Target, the DUF4377 domain-containing protein from Flavobacteriales: MMKIKHIFIASFILLNFSCSNDNENSMNSMLWIDSERVSCIDVGEQTCYRIQENDVINENDWLLFYDGIEGFDEQYETGYTYKISVTKIKLKNPPADGSSIQYKLNKILSKELDE

Starting binder, a 78-residue minibinder: SLVFLLVFLLVLFKKLRKMYKFFQKVQQQQQRQRQQNAGRQQKKQQRQLRRILRRMKRQIRRTRRKIRRVQQIMLRLQ

Every structure here, and every verdict on binding, came out of a computation; nothing was measured at the bench.

### Mutant 1: arginine in place of Tyr20

Relative to the starting binder, arginine in place of Tyr20 made a far better binder of the target, as predicted. Position 20 is on the binder's first helix. Tyr20 had rested against the target's Ala96. Arg20 instead touched the target's Val43 and formed a salt bridge with its Asp97. The likely reason is charge: arginine can pair with an aspartate, and tyrosine can't. Nearby, the binder's Phe13 and Arg17 gave up their contacts with Asp97, while Phe13 picked up the target's Ile41 and Gly44. Arg20 was carried forward.

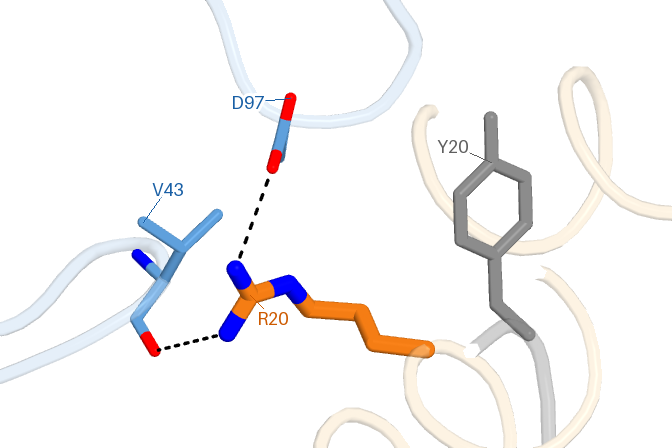
Arginine in place of Tyr20, with the old side chain in gray, the new one in orange and the target's Val43 and Asp97 in blue. Each close-up shows one of several predicted models, with close polar atoms joined by dashes; the description keeps to bonds found in a majority of the models.

### Mutant 2: glutamine in place of Arg68

After glutamine in place of Arg68, the binder was predicted to show a large loss in affinity relative to the best design so far. Arg68 is on the second helix, where it made a salt bridge with the target's Asp42 and lay against its Tyr66. With Gln68, the model could no longer place the binder with confidence, so there are no new contacts to read. Glutamine is polar but uncharged, so the lost pairing with Asp42 probably mattered. Arg68 stayed.

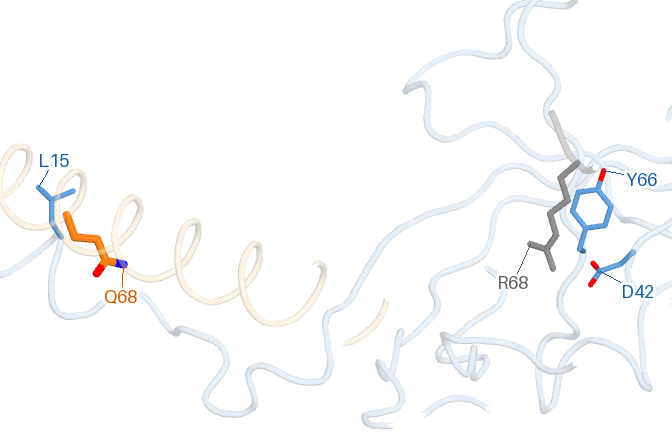
Glutamine in place of Arg68, shown with the target's Leu15, Asp42 and Tyr66.

### Mutant 3: histidine in place of Lys57, glutamate in place of Leu75

Predicted status of this pair of mutations: affinity greatly diminished versus the best design so far. Both positions are on helix 2. Lys57 hydrogen-bonded to the target's Asn93 and to the backbone of Pro94, and also touched Pro95 and Ala96. Leu75 sat against the target's Leu64. The double mutant gave no trustworthy pose. A charged glutamate is a poor match for a leucine, which may be part of the story, but the two mutations were never separated here. Neither was kept.

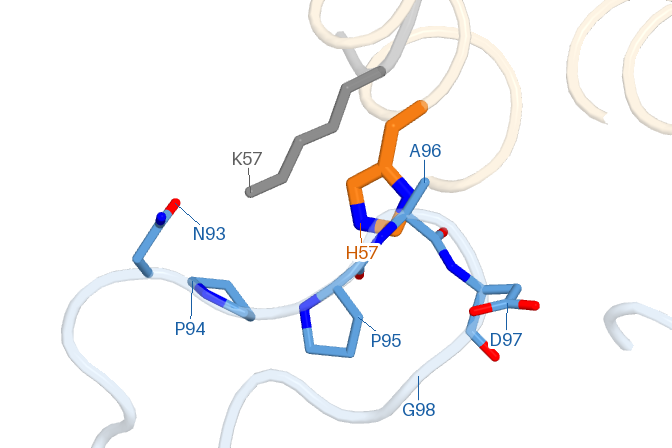
Histidine in place of Lys57, shown with the target's Asn93, Pro94, Pro95, Ala96, Asp97 and Gly98.

### Mutant 4: glutamine in place of Arg17, methionine in place of Ile67, phenylalanine in place of Arg68

Compared with the best design so far, this triple mutant was predicted to have strongly reduced affinity for the target. Arg17, on helix 1, had no steady contact to lose. On helix 2, Ile67 touched the target's Ile41, and Arg68 held its salt bridge with Asp42 and its contact with Tyr66. The new binding pose was too uncertain to interpret. Phenylalanine carries no charge to offer Asp42, a plausible contributor, though the trio can't be untangled from this result. All three positions went back to what they were.

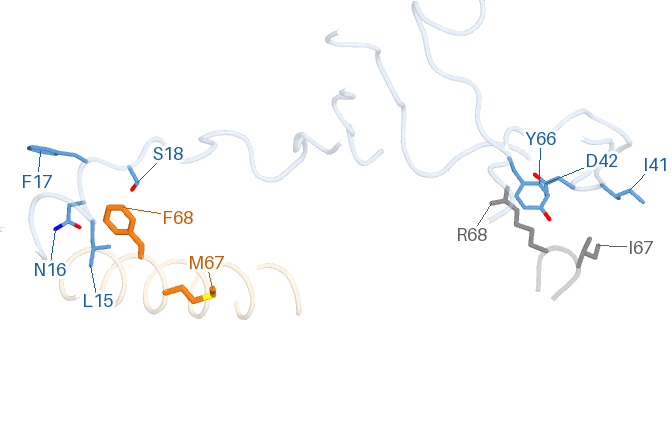
Methionine in place of Ile67 and phenylalanine in place of Arg68, shown with the target's Leu15, Asn16, Phe17, Ser18, Ile41, Asp42 and Tyr66.

### Mutant 5: isoleucine in place of Gln71, tyrosine in place of Arg76

Relative to the best design so far, this double mutant was predicted to be a much poorer binder of the target. Gln71, on helix 2, hydrogen-bonded to the backbone of the target's Ile41 and to Tyr66, and touched both residues. Arg76, near the end of the same helix, hydrogen-bonded to the backbone of Asn60. The modelled complex lost its definition with both replaced. Isoleucine's side chain can't hydrogen-bond, which may have hurt, but the share owed to Tyr76 is unknown. Gln71 and Arg76 remained.

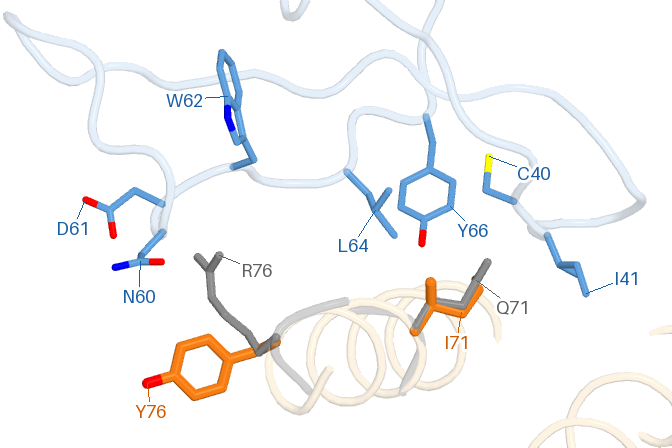
Isoleucine in place of Gln71 and tyrosine in place of Arg76, shown with the target's Cys40, Ile41, Asn60, Asp61, Trp62, Leu64 and Tyr66.

### Mutant 6: phenylalanine in place of Arg68

After phenylalanine in place of Arg68, this time alone, the binder was predicted to show a large loss in affinity relative to the best design so far. Arg68 had been bridging to the target's Asp42 and lying against Tyr66. An aromatic ring could in principle suit Tyr66, yet no reliable pose came back. As with Gln68, the missing positive charge next to Asp42 is the simplest explanation. Arg68 was retained.

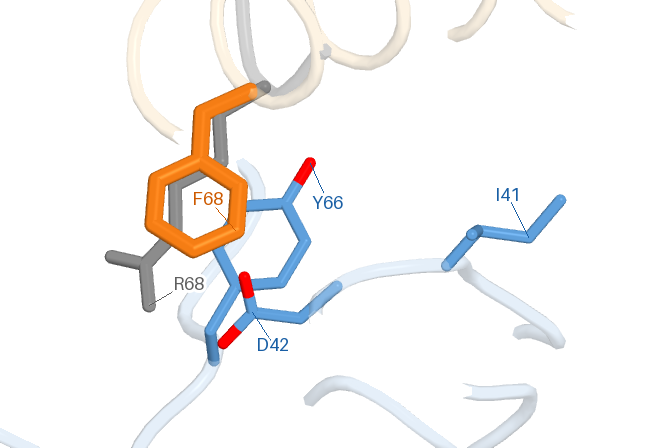
Phenylalanine in place of Arg68, shown with the target's Ile41, Asp42 and Tyr66.

### Mutant 7: glutamate in place of Arg64, methionine in place of Ile67

Predicted status of this double mutant: affinity sharply down on the best design so far. Arg64, on helix 2, was a busy residue: a salt bridge with the target's Asp42, contacts with Val43 and Asp97, and hydrogen bonds to the backbone of Ala96 and Gly98. Ile67 touched Ile41. The model found no dependable placement for the mutant. Glutamate puts a negative charge where the target already has Asp42 and Asp97, so repulsion is a fair guess, though Met67 was changed at the same time. Both mutations were dropped.

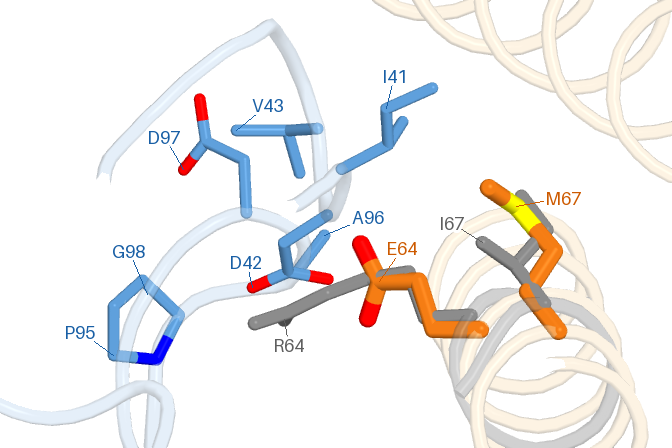
Glutamate in place of Arg64 and methionine in place of Ile67, shown with the target's Ile41, Asp42, Val43, Pro95, Ala96, Asp97 and Gly98.

### Mutant 8: lysine in place of Arg20

Compared with the best design so far, lysine in place of Arg20 was predicted to reduce affinity for the target by a wide margin. Arg20 was touching the target's Val43 and pairing with Asp97. Lysine has the same charge, yet the pose became unreliable. So positive charge alone didn't seem to be enough; arginine's larger, flatter end group may suit this spot better. Arg20 stayed in place.

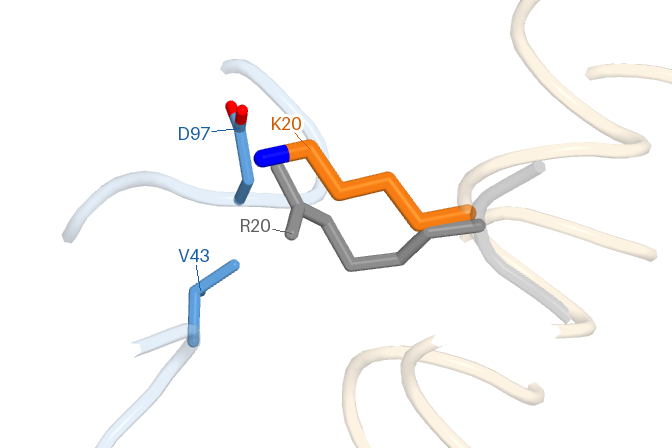
Lysine in place of Arg20, shown with the target's Val43 and Asp97.

### Mutant 9: glutamate in place of Gln59, asparagine in place of Gln72, lysine in place of Arg76

Relative to the best design so far, this triple mutant was predicted to be a better binder of the target, by a clear but not huge step. All three positions are on helix 2. Residue 59 had no steady contact before or after. Gln72 had hydrogen-bonded to the backbone of the target's Trp62 and Leu64 and touched Leu63; Asn72 kept the Leu64 backbone bond and touched both leucines. Lys76 lost Arg76's hydrogen bond to the Asn60 backbone, keeping only marginal contact there and at Leu63. The binder's Leu75 gained Trp62 and Leu63. Asparagine's smaller size may have let the helix end sit closer, but credit can't be divided. All three mutations were carried forward.

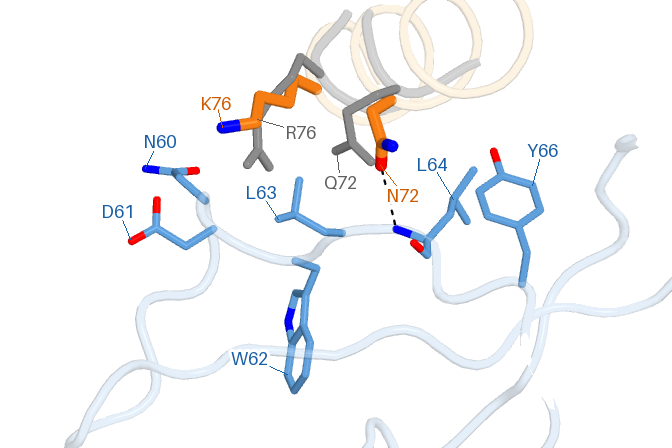
Asparagine in place of Gln72 and lysine in place of Arg76, shown with the target's Asn60, Asp61, Trp62, Leu63, Leu64 and Tyr66.

### Mutant 10: histidine in place of Phe13, lysine in place of Asn72

After this pair of mutations, the binder was predicted to show a large loss in affinity relative to the best design so far. Phe13, on helix 1, touched the target's Ile41, Val43 and Gly44. Asn72, on helix 2, touched Leu63 and Leu64 and hydrogen-bonded to the Leu64 backbone. No clear binding arrangement survived. Both newcomers are more polar or more charged than suits these largely greasy neighbors, which may explain it, but neither was tried alone. Phe13 and Asn72 were kept.

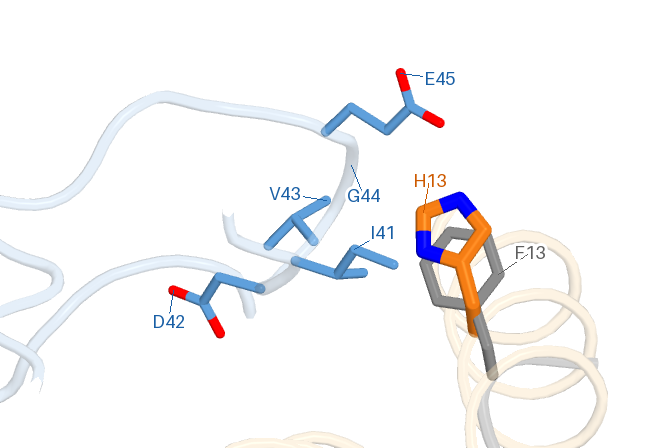
Histidine in place of Phe13, shown with the target's Ile41, Asp42, Val43, Gly44 and Glu45.

### Mutant 11: tryptophan in place of Phe23, histidine in place of Arg68, tryptophan in place of Asn72

Predicted status of this triple mutant: affinity far below the best design so far. Phe23, on helix 1, touched the target's Ala96. On helix 2, Arg68 bridged to Asp42 and touched Tyr66, while Asn72 worked against Leu63 and Leu64. The prediction offered no firm pose. Histidine is a weaker stand-in for arginine's charge, and two bulky tryptophans may not have fitted; which mattered most is open. None of the three was adopted.

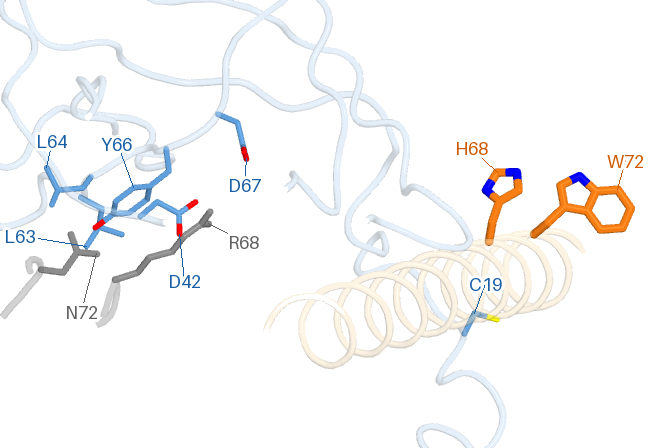
Tryptophan in place of Asn72 and histidine in place of Arg68, shown with the target's Cys19, Asp42, Leu63, Leu64, Tyr66 and Asp67.

### Mutant 12: alanine in place of Leu16, arginine in place of Lys57, phenylalanine in place of Leu75

Compared with the best design so far, this triple mutant was predicted to reduce affinity for the target heavily. Leu16, on helix 1, touched the target's Val43. Lys57 held Asn93 and the Pro94 backbone by hydrogen bonds, and Leu75 touched Trp62, Leu63 and Leu64. Confidence in the pose collapsed. Alanine is smaller than leucine and phenylalanine is bulkier, so either could have disturbed the fit, but the combination hides the culprit. The original three residues stayed.

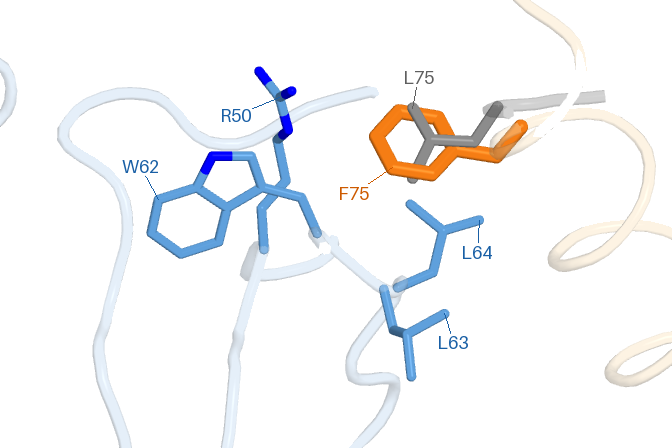
Phenylalanine in place of Leu75, shown with the target's Arg50, Trp62, Leu63 and Leu64.

### Mutant 13: lysine in place of Arg20, tryptophan in place of Arg68, phenylalanine in place of Asn72

Relative to the best design so far, this triple mutant was predicted to be a much poorer binder of the target. Arg20 had its salt bridge with Asp97, Arg68 its salt bridge with Asp42, and Asn72 its hydrogen bond to the Leu64 backbone. The mutant's pose could not be trusted. Lys20 had already lost heavily on its own, so it may account for much of this; Trp68 also removes a charge facing Asp42. The best design so far was left alone.

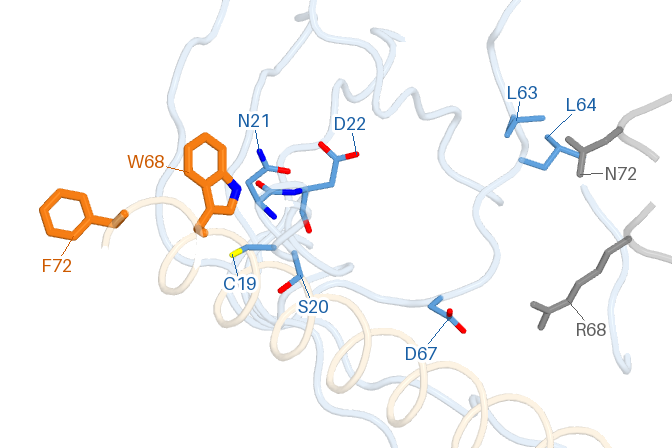
Phenylalanine in place of Asn72 and tryptophan in place of Arg68, shown with the target's Cys19, Ser20, Asn21, Asp22, Leu63, Leu64 and Asp67.

### Mutant 14: leucine in place of Lys57

After leucine in place of Lys57, the binder was predicted to show a large loss in affinity relative to the best design so far. Here the model did return contacts. Lys57's hydrogen bonds to the target's Asn93 and Pro94 backbone disappeared, as did its contact with Pro95; Leu57 kept only Ala96. Phe23 and Ile60 of the binder also lost Ala96. Arg61 gained a hydrogen bond to the Pro94 backbone, evidently without making up the difference. Leucine's side chain can't hydrogen-bond, which fits the loss. Lys57 was kept.

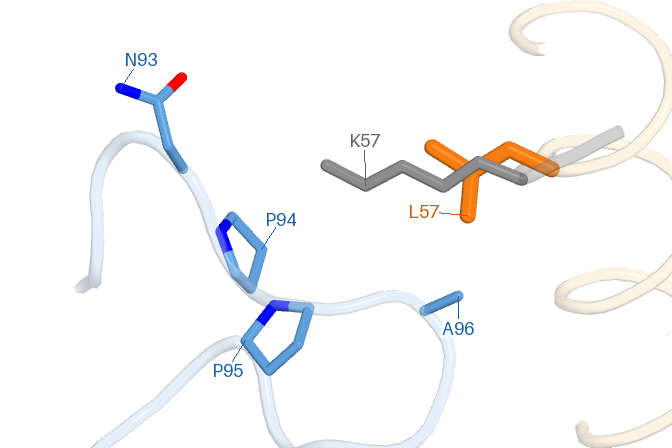
Leucine in place of Lys57, shown with the target's Asn93, Pro94, Pro95 and Ala96.

### Mutant 15: tyrosine in place of Phe23, methionine in place of Ile67

Predicted status of this double mutant: affinity clearly improved over the best design so far. Tyr23 kept Phe23's contact with the target's Ala96, and Met67 kept Ile67's contact with Ile41. Phe13 and Leu16 of the binder both let go of Val43. Nothing in those contacts explains the gain, and the two mutations weren't tested apart. What can be said is that both swaps were conservative, keeping an aromatic ring at 23 and a greasy side chain at 67. Both were carried forward.

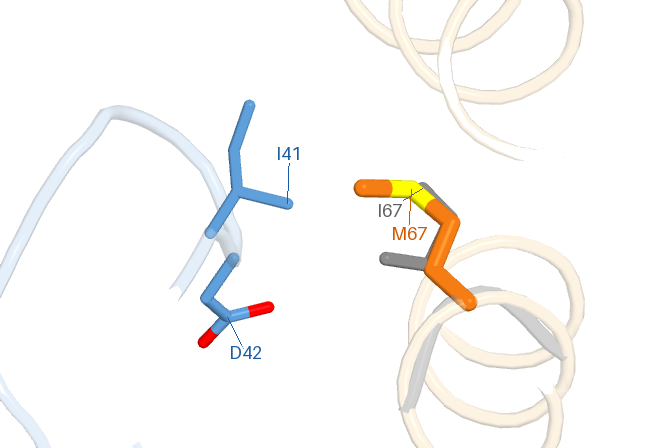
Methionine in place of Ile67, shown with the target's Ile41 and Asp42.

### Mutant 16: glutamine in place of Arg17, arginine in place of Gln36, glutamine in place of Arg61

Compared with the best design so far, this triple mutant was predicted to reduce affinity for the target, plainly rather than drastically. Arg61, on helix 2, had touched Pro94 and Ala96 and hydrogen-bonded to Ser100 and to the backbone of Pro95 and Gly98. Gln61 kept just one hydrogen bond, to the Ala96 backbone. Gln17 gained one to the Val43 backbone, and residue 36, in the loop, touched nothing steadily either way. Glutamine's shorter reach probably cost contacts at 61, though the mutations came as a set. None was kept.

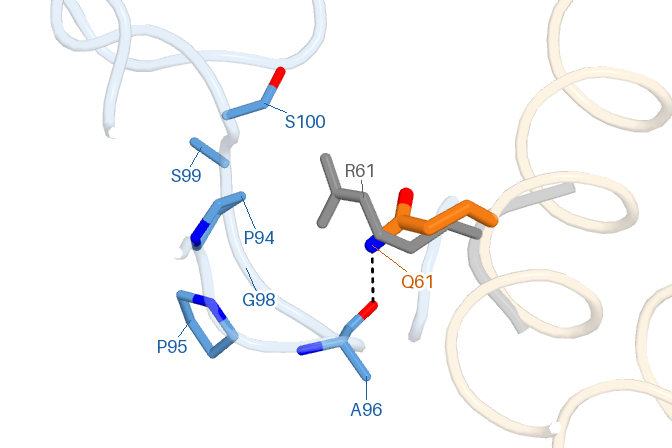
Glutamine in place of Arg61, shown with the target's Pro94, Pro95, Ala96, Gly98, Ser99 and Ser100.

### Mutant 17: glutamine in place of Arg61, phenylalanine in place of Arg68

Relative to the best design so far, this double mutant was predicted to be a far poorer binder of the target. Gln61 kept only a hydrogen bond to the Pro95 backbone. Phe68 touched Asp42 and Tyr66, whereas Arg68 in this version of the design touched only Tyr66. So position 68 lost no listed contact; the visible losses were at 61 and at Arg64, which let go of Val43 and the Ala96 backbone. Swapping out two positive charges near an acidic patch may have hurt. Both arginines stayed.

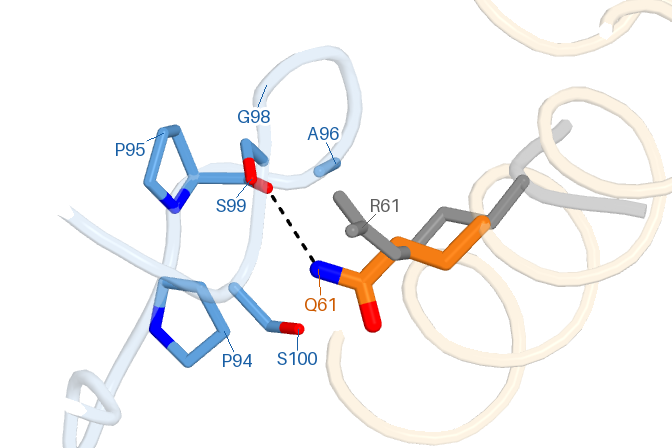
Glutamine in place of Arg61, shown with the target's Pro94, Pro95, Ala96, Gly98, Ser99 and Ser100.

### The overall best, and what this target wants

The overall best was the design from mutant 15, predicted to be far better than the starting binder. It carries Arg20, Tyr23, Glu59, Met67, Asn72 and Lys76: SLVFLLVFLLVLFKKLRKMRKFYQKVQQQQQRQRQQNAGRQQKKQQRQLRRILRRMKREIRRTRRKMRRVQNIMLKLQ

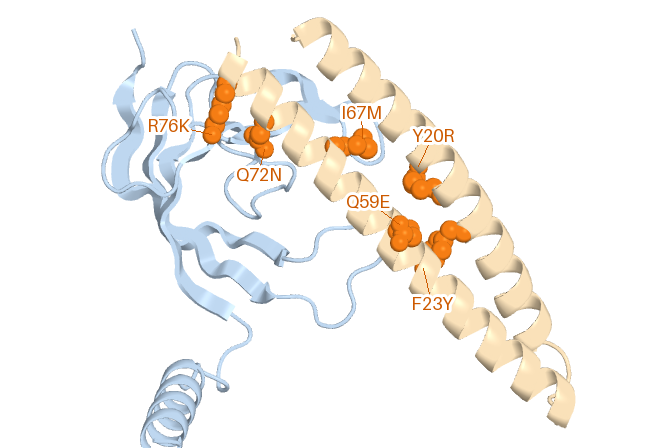
The whole final complex, with the target in pale blue, the binder in pale orange and the side chains that differ from the start as orange spheres.

The predictions favor arginines facing the target's acidic residues. Arg20, opposite Asp97, is the best supported: tyrosine and lysine both did worse there. Arg68 also looks important, since glutamine and phenylalanine each lost heavily alone. Its salt bridge with Asp42 is absent from the final model, though, so charge pairing may not be the whole reason. Arg64 still bridges to Asp42, and a glutamate there is best avoided, although it was only tested alongside Met67.

Around Asn93 to Ser100, the predictions favor long side chains that can hydrogen-bond. Lys57 is backed by the leucine mutant; histidine and arginine failed there only in combinations. Arg61 looks better than glutamine, again only from combinations. Gln71, bonding to Ile41 and Tyr66, is worth keeping, with the same caution about isoleucine.

The greasy patches want fitted, uncharged side chains: Phe13 by Ile41 and Gly44, and Leu75 by Trp62, Leu63 and Leu64. Position 67 accepts isoleucine or methionine by Ile41, and position 23 accepts phenylalanine or tyrosine by Ala96. At 72, a small polar asparagine is favored; lysine, tryptophan and phenylalanine all came up short in company. Those combined results are reasons for caution, not proof against any single mutation.